Nanobody substitutions against a Panacea domain protein

The target is an antitoxin SocA-like Panacea domain-containing protein from Lactobacillales.

Target sequence: MLFGSTTGWAVFLVKEIPGIVTLSAGKHKSYTVNKRRLCTMATKVYAAMTIANWFLVRHAAEMRADDGIDPMTQMKLHKLLYYAQGVHLAVTDAPLFSDDLLAWQHGPVVRSLYDRYKGQRTLDTPITAQEAADYDQVESDQNAAEILEAVYDRYGEYSAAQLREMTHAEAPWAETPHNEVISQDLIERFFKQNIVIQ

Starting nanobody, numbered sequentially: QVQLQESGGGLVQPGGSLRLSCAASGFTSNLGALSWVRQAPGEGREWVSAIVVSVDLTYYADSVKGRFTIARDNVKNTLYLLMDSLKSDDTAVYYCARGEDNDDEEEPSRIWGQGTQVTVSS

Co-folded model of the target and the binder:
């Protein structure tokens, strides 16, 4: 198996344009975010629910385009939030959202999202006016929107079970005791080292 | 139930090499997310490397990139850590670990082996 060796290094040999960063694709295509634009603009810090609503609206659009796409699950939404925060930290040195990520049995979790959707596995209700408004707010922030689109494109194709498996293998979850806050420094370091190609 | 058994540790001089093995048994799924974590005396646990076979990803801590290689032998259900160019800072107990999700909320979120000692000393 070539990927059990130094082959992961070969993926990072793609030529980079100054001021642009690339998300690691593994064996999939690379995704690019314009780092120069991000560095020249003030970053906004959101509530995690606002970013979750961006993902819900974005995923609903995908479902409208393809009958074969399943509804979002709560577990997958938590993992997409984790990857969104990690990429934003790695690219901008600032958090995307203010809420803590906790190390739970099934991977990183946002408490407020868990409380909002407690008892719901599938998030399958029609998009509300508030969710659409949150989407529009985030879309007006070009930097956040670019990062979120890259995260959705890269990680949205995985199942919730695959994302859980991936987070269980990653330092942020692996080094954090159960039910403790996963530190932003740990997330940022891991993402700079393994996810965001600079 | 999954059990993890590490082996291959020992005493080695700086610049030397070791191969650690983690034998895994009791798999009930085909998930392949396995990791190496180390703990030096008086320090917290440090994540070293991981492989997620189902999605073909490998990860390394910066402290070991270019020196350590993680690999899995699917036939033997064995995880390896090939360690080259060892330094005194690599001295630690090395643990193989797995996160496994099941629907039982009482199941531990992490499964660890007992560890294998690696000592790098001149």
């Amino acid at each position: 198996m070539l990927f059990g060796s130094t082959t992961g290094w070969a993926v990072f040999l793609v030529k980079e344009i100054p001021g642009i960063v690339t998300l690691s694709a593994g064996k999939h295509k690379s995704y690019t975010v314009n780092k120069r634009r991000l560095c020249t603009m003030a970053t906004k810090v959101y509530a995690a629910m606002t970013i979750a609503n961006w993902f819900l609206v974005r995923h609903a659009a995908e479902m409208r385009a393809d009958d074969g796409i399943d509804p979002m699950t709560q577990m997958k939404l938590h993992k997409l939030l984790y990857y969104a925060q990690g990429v934003h930290l790695a690219v901008t040195d600032a958090p995307l959202f203010s809420d803590d990520l906790l190390a739970w049995q099934h991977g990183p979790v946002v408490r407020s999202l868990y409380d909002r959707y407690k008892g719901q596995r599938t998030l399958d209700t029609p998009i509300t006016a508030q969710e659409a408004a949150d989407y529009d707010q985030v879309e007006s922030d070009q930097n956040a929107a670019e990062i979120l689109e890259a995260v959705y494109d890269r990680y949205g194709e995985y199942s919730a079970a695959q994302l859980r498996e991936m987070t269980h293998a990653e330092a942020p979850w692996a080094e954090t005791p159960h039910n403790e806050v996963i530190s932003q420094d740990l997330i940022e370091r891991f993402f700079k080292q393994n996810i965001v190609i600079q | 139930q999954v059990q993890l058994q590490e082996s291959g540790g020992g005493l080695v001089q700086p610049g030397g090499s070791l191969r650690l093995s983690c034998a895994a048994s009791g798999f009930t799924s085909n998930l392949g997310a396995l990791s190496w974590v180390r703990q030096a005396p008086g320090e917290g646990r440090e994540w070293v490397s991981a492989i997620v076979v189902s999605v073909d990803l490998t990860y390394y801590a910066d402290s070991v990139k270019g020196r350590f290689t993680i690999a899995r032998d699917n036939v033997k259900n064995t995880l390896y850590l090939l360690m080259d160019s060892l330094k005194s800072d690599d001295t630690a107990v090395y643990y193989c670990a797995r996160g496994e999700d099941n629907d039982d909320e009482e199941e531990p979120s992490r499964i660890w082996g007992q560890g294998t000692q690696v000592t790098v000393s001149s």

All structures and binding changes here are a computer model's predictions, not measurements.

Problem 1. In the binder's CDR2, D56 rests against target K27. What does D56G do?

Solution. The ranking is essentially unchanged, and the start remains the incumbent. Glycine makes no lasting contact, so the contact with K27 appears dispensable.

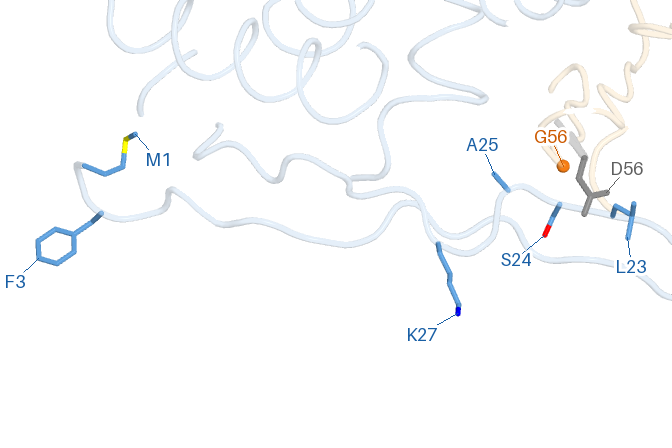
D56G near target K27, with the old side chain gray, the new one orange and target residues blue. Only one of the repeated predictions is pictured each time, with dashes for its possible hydrogen bonds; the text follows the consensus of the predictions, so the two can differ.

Problem 2. G32 in CDR1 grazes target E165, and N102 in CDR3 grazes target Q105 and H106. How does G32Y with N102Y fare?

Solution. It ranks worse. Y32 still only skims E165, while Y102 reaches target M75, R121 and R164. The binder shifts and loses its D101 salt bridge to R164, which may help offset those gains.

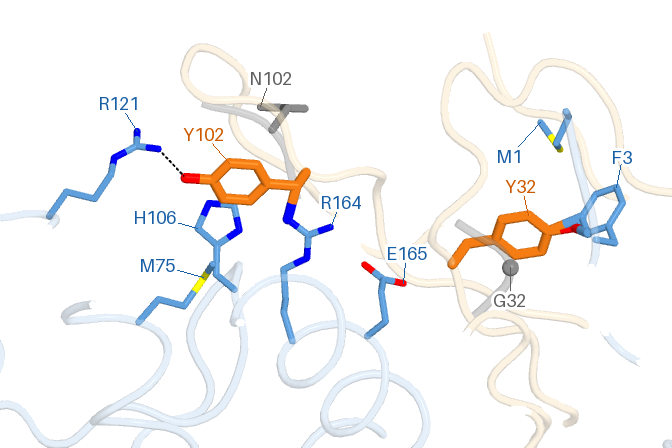
G32Y and N102Y with target M75, R121, R164 and E165.

Problem 3. L57 in CDR2 lies against target M166, and G99 in CDR3 brushes target H168 and W173. What follows from L57I with G99S?

Solution. The pair is predicted to bind more tightly and becomes the incumbent. I57 keeps M166, while binder S99 and A33 settle against H168. Better packing there is plausible, but neither substitution is tested alone.

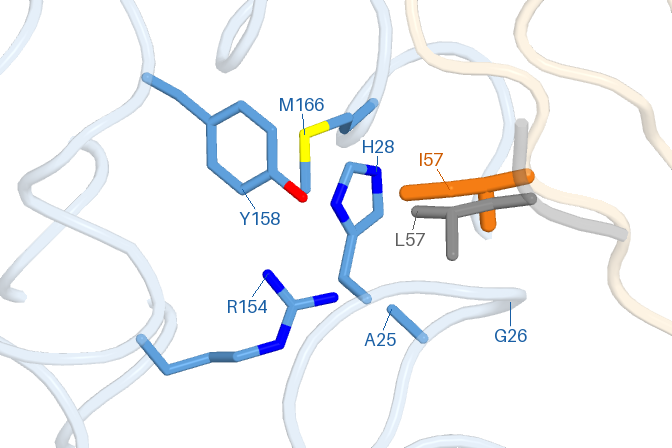
L57I beside target Y158 and M166.

Problem 4. Binder I57 now contacts target M166. What does I57T change?

Solution. It ranks far worse. Threonine has no stable contact. Although branched like isoleucine, it is shorter and more polar, probably a poor match for methionine.

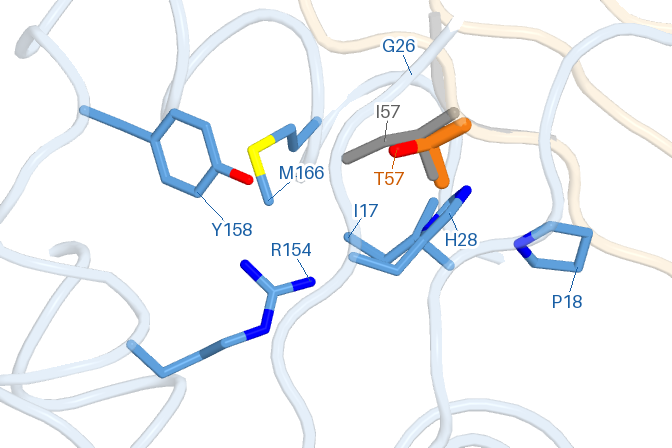
I57T beside target Y158 and M166.

Problem 5. S54 in CDR2 hydrogen-bonds to target E165. D101 in CDR3 sits near that like charge and forms a salt bridge with target R164. What about S54I with D101K?

Solution. This is expected to hurt greatly. I54 only brushes target Q162 and E165, and K101 lies against target H106. Losing the hydrogen bond and salt bridge likely outweighs any relief of repulsion.

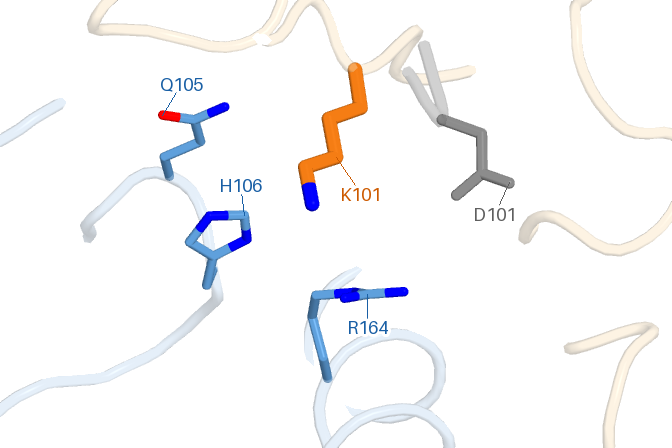
D101K near target H106 and R164, with the old binder laid onto the new pose.

Problem 6. V55 in CDR2 nestles against target Y158, Q162 and M166, while D103 in CDR3 skims target Q105 and H106. How does V55L with D103L compare?

Solution. Predicted binding is weaker. Both leucines keep the old partners, but binder I57 loses M166, perhaps displaced by the longer L55.

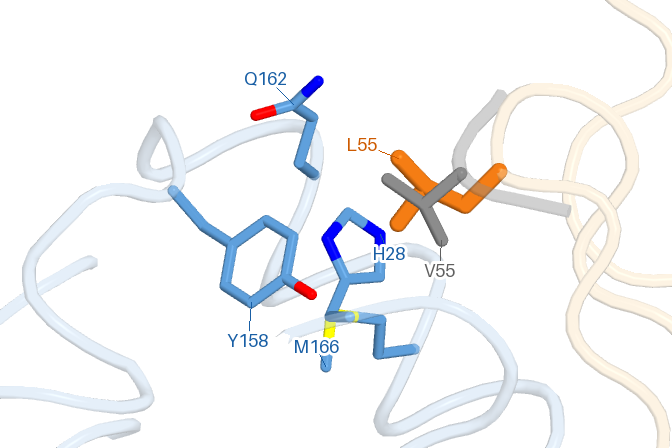
V55L among target Y158, Q162 and M166.

Problem 7. In CDR2, V52 contacts target E165 and M166. Y59 lies against target A169, E170, F190 and N194, hydrogen-bonding to E170. What do V52L and Y59P do together?

Solution. The variant ranks far worse and cannot be placed reliably on the target. Proline removes the aromatic ring and may distort the strand, though L52 could also contribute.

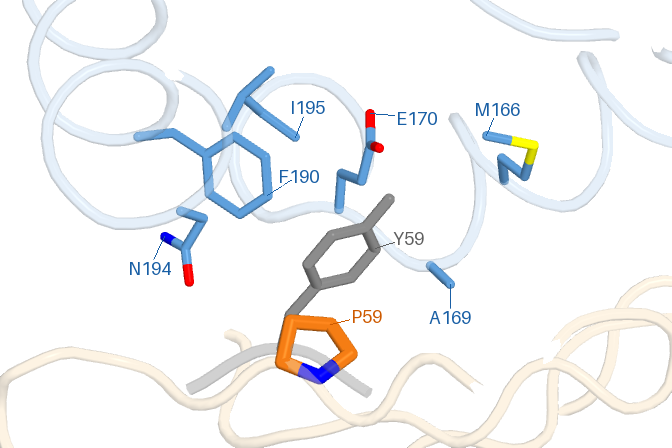
Y59P with target A169, E170, F190 and N194.

Problem 8. This round returns to binder I57, against target M166. How does I57R fare?

Solution. It is predicted to bind much more weakly. Arginine only grazes target Y158 and M166, the binder moves, and its A33 leaves target H168 and A169. As with threonine, the loss of hydrophobic packing seems costly.

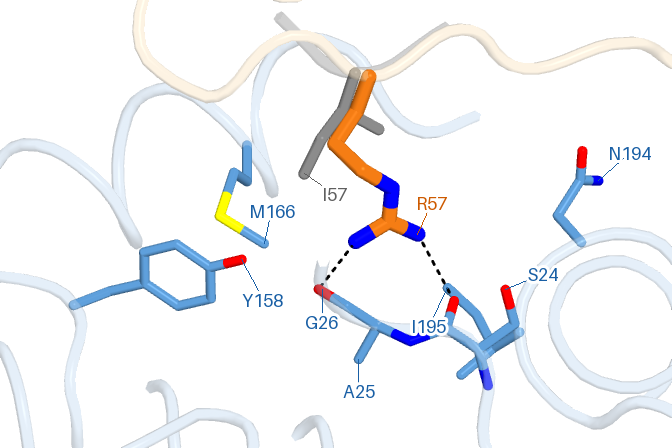
I57R near target Y158 and M166.

Problem 9. Binder V55 touches target Y158, Q162 and M166. R110 in CDR3 leans on target W173 and hydrogen-bonds to the A174 backbone. What comes of V55L with R110F?

Solution. The pair ranks far worse. F110 keeps W173 but cannot make the hydrogen bond. L55 loses Q162, and binder I57 again loses M166, so either substitution could be responsible.

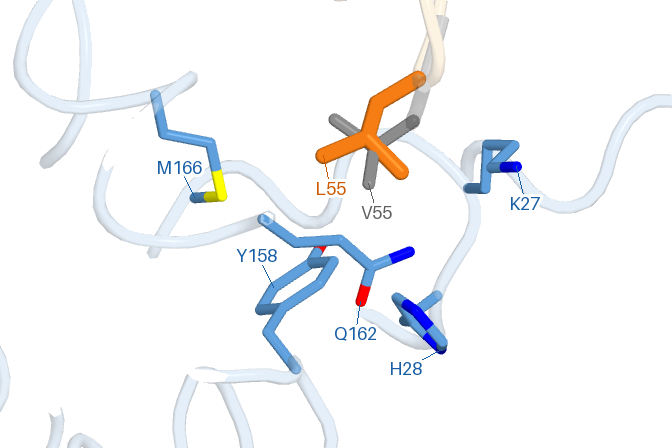
V55L with target H28, Y158, Q162 and M166.

Problem 10. P108 in CDR3 sits against target H178. What does P108K do?

Solution. It is expected to help, and joins the incumbent. Lysine lies along target W173 and H178 and hydrogen-bonds to the W173 and T176 backbones, whose carbonyls probably suit its amino group. Its own backbone bonds to H178, and those of binder E100 and S109 bond to target Q105.

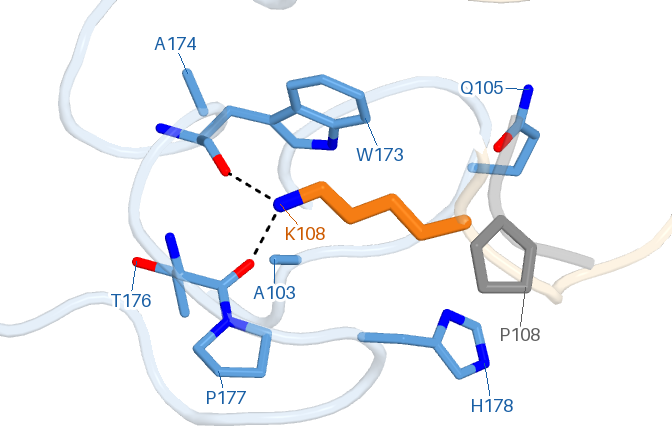
P108K among target W173, T176 and H178.

Problem 11. A50 in CDR2 meets target A169. How does A50M compare?

Solution. It ranks far worse, with no dependable bound arrangement. The space between these alanines is probably too tight for methionine.

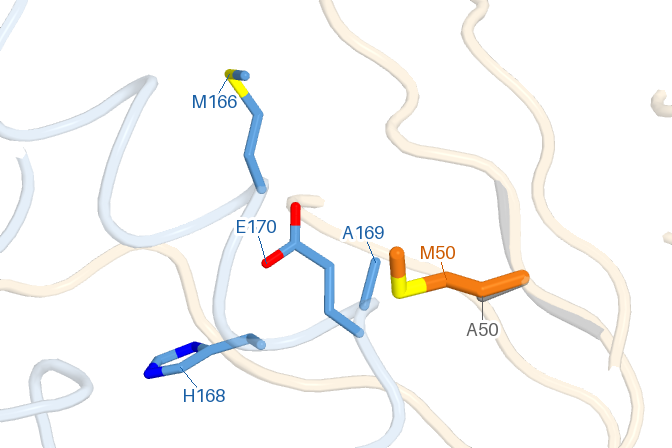
A50M near target A169, with the variant laid onto the earlier design's pose.

Problem 12. Binder V52 touches target E165 and M166, and V55 touches target Y158, Q162 and M166. What happens with V52I and V55L?

Solution. Much weaker binding is predicted. Both keep their partners and I52 adds target A169, yet binder I57 loses M166. That loss accompanies every V55L variant, suggesting crowding, although V55L is never tested alone.

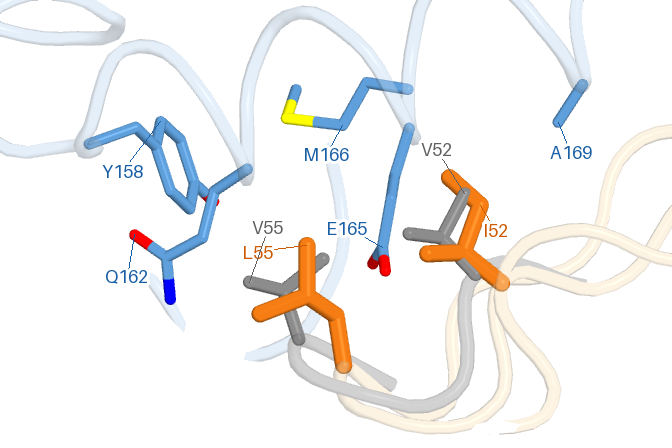
V52I and V55L around target Y158, E165 and M166.

Problem 13. Binder K108 hydrogen-bonds to the target backbone at W173 and T176, and R110 does so at A174. What is the effect of K108T with R110S?

Solution. They are expected to hurt badly. T108 merely brushes target Q105, and S110 has no lasting partner. These short, neutral side chains presumably cannot reach the carbonyls.

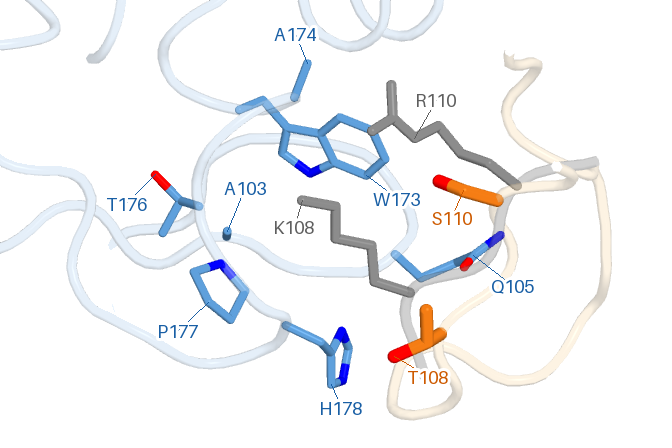
K108T and R110S with target W173, A174, T176 and H178.

Problem 14. In CDR3, S99 touches and hydrogen-bonds to target H168, and the E100 backbone bonds to target Q105. How does S99A with E100Q fare?

Solution. It ranks better and becomes the incumbent. A99 gives up the hydrogen bond but contacts both H168 and target W173, while Q100 keeps the backbone bond. Binder D62 gains a hydrogen bond to target Q193. A methyl group may suit the rings, though removing the charge at 100 could also matter.

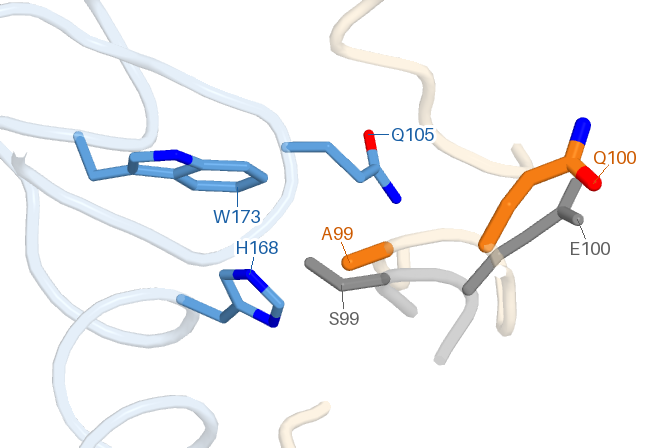
S99A and E100Q beside target Q105, H168 and W173.

Problem 15. Binder S54 bonds to target E165, and A99 touches target H168 and W173. What about S54N with A99Q?

Solution. The pair is expected to hurt. N54 preserves the bond, but Q99 loses W173 and binder R110 no longer rests on target A174. Glutamine may be too large for this spot.

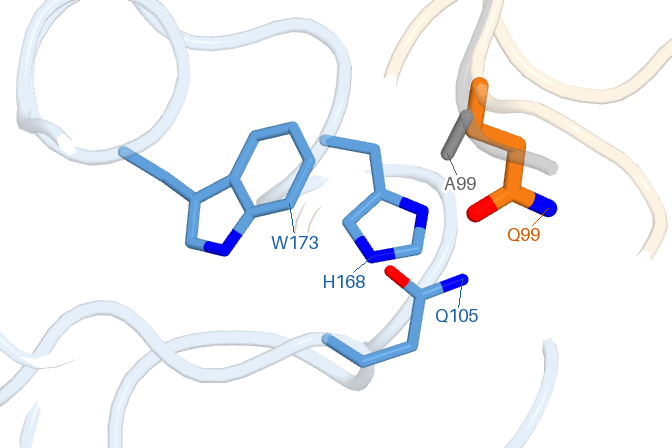
A99Q beside target H168 and W173.

Problem 16. S35 in CDR1 skims target H168 and A169, and T58 in CDR2 hydrogen-bonds to the target backbone at T7 and G8. What do S35W and T58S bring?

Solution. The variant ranks worse. W35 reaches target H168, W173 and A174, but S58 loses its bonds, and binder N30, A33 and Y59 lose contacts. The bulky ring may push other residues away from the target.

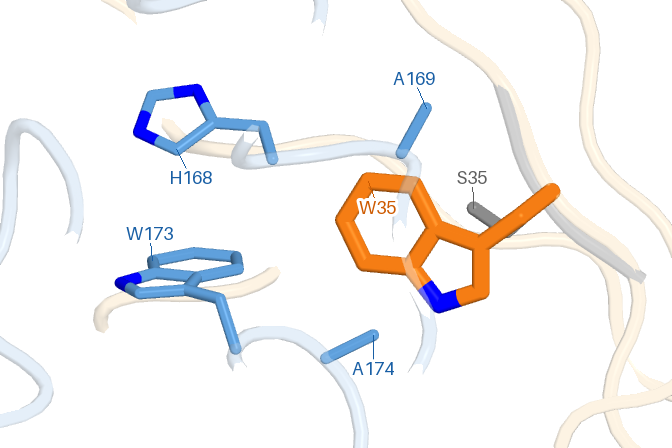
S35W near target H168, W173 and A174, with the old binder laid onto the new pose.

Problem 17. Binder V52 sits on the target helix bearing E165 and M166. How does V52W compare?

Solution. It is predicted to bind far more weakly. Tryptophan adds target Y158 and Q162 and hydrogen-bonds to E165, but binder N30 and S54 lose their E165 bonds and V55 loses Y158. The ring apparently gains contacts at its neighbours' expense.

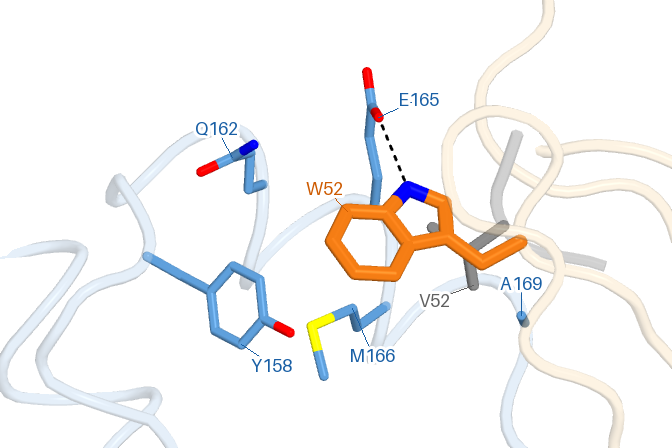
V52W among target Y158, Q162, E165 and M166.

Problem 18. Binder A99 contacts target H168 and W173, while R110 engages target W173 and A174. What results from A99G with R110S?

Solution. The pair ranks far worse. G99 only grazes the rings, and S110 loses the A174 bond and scarcely reaches W173. Trimming both side chains probably leaves this patch poorly filled.

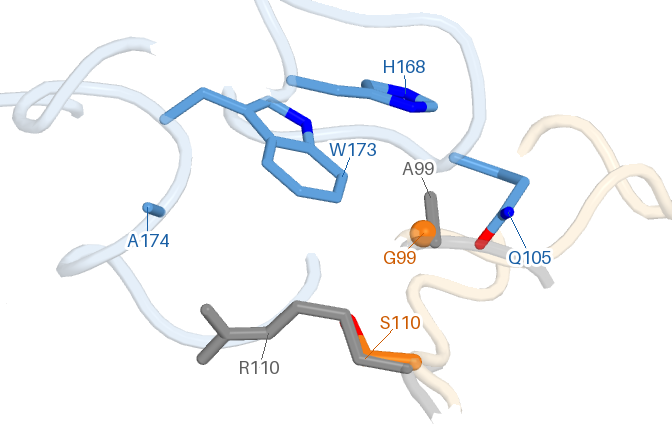
A99G and R110S with target H168, W173 and A174.

The best design is the incumbent from round 14. It carries L57I, G99A (by way of serine), E100Q and P108K, and ranks far better than the start.

Final sequence: QVQLQESGGGLVQPGGSLRLSCAASGFTSNLGALSWVRQAPGEGREWVSAIVVSVDITYYADSVKGRFTIARDNVKNTLYLLMDSLKSDDTAVYYCARAQDNDDEEEKSRIWGQGTQVTVSS

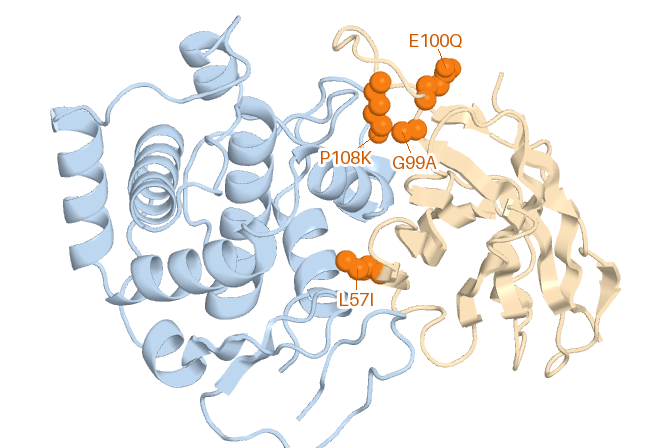
The final complex, with the target pale blue, the binder pale orange and side chains that differ from the start as orange spheres.

Against target Y158 to A169, the predictions favor compact hydrophobic binder residues: A50, V52, V55 and I57, with N30 and S54 hydrogen-bonding to target E165. The binder's aromatic Y59 and framework W47, the latter never varied, cover the surface around target F190. In CDR3, they favor a small alanine at 99 against target H168 and W173, and long, positive side chains at 108 and 110 that reach the target backbone at W173, A174 and T176.

They disfavor extra bulk at binder positions 50, 52 and 55, polar residues at 57, and short ones at 108 and 110. Paired substitutions also caution against proline at 59, large residues at 35 and 99, and disturbing S54 and D101. A new contact is seldom expected to help when it displaces existing ones.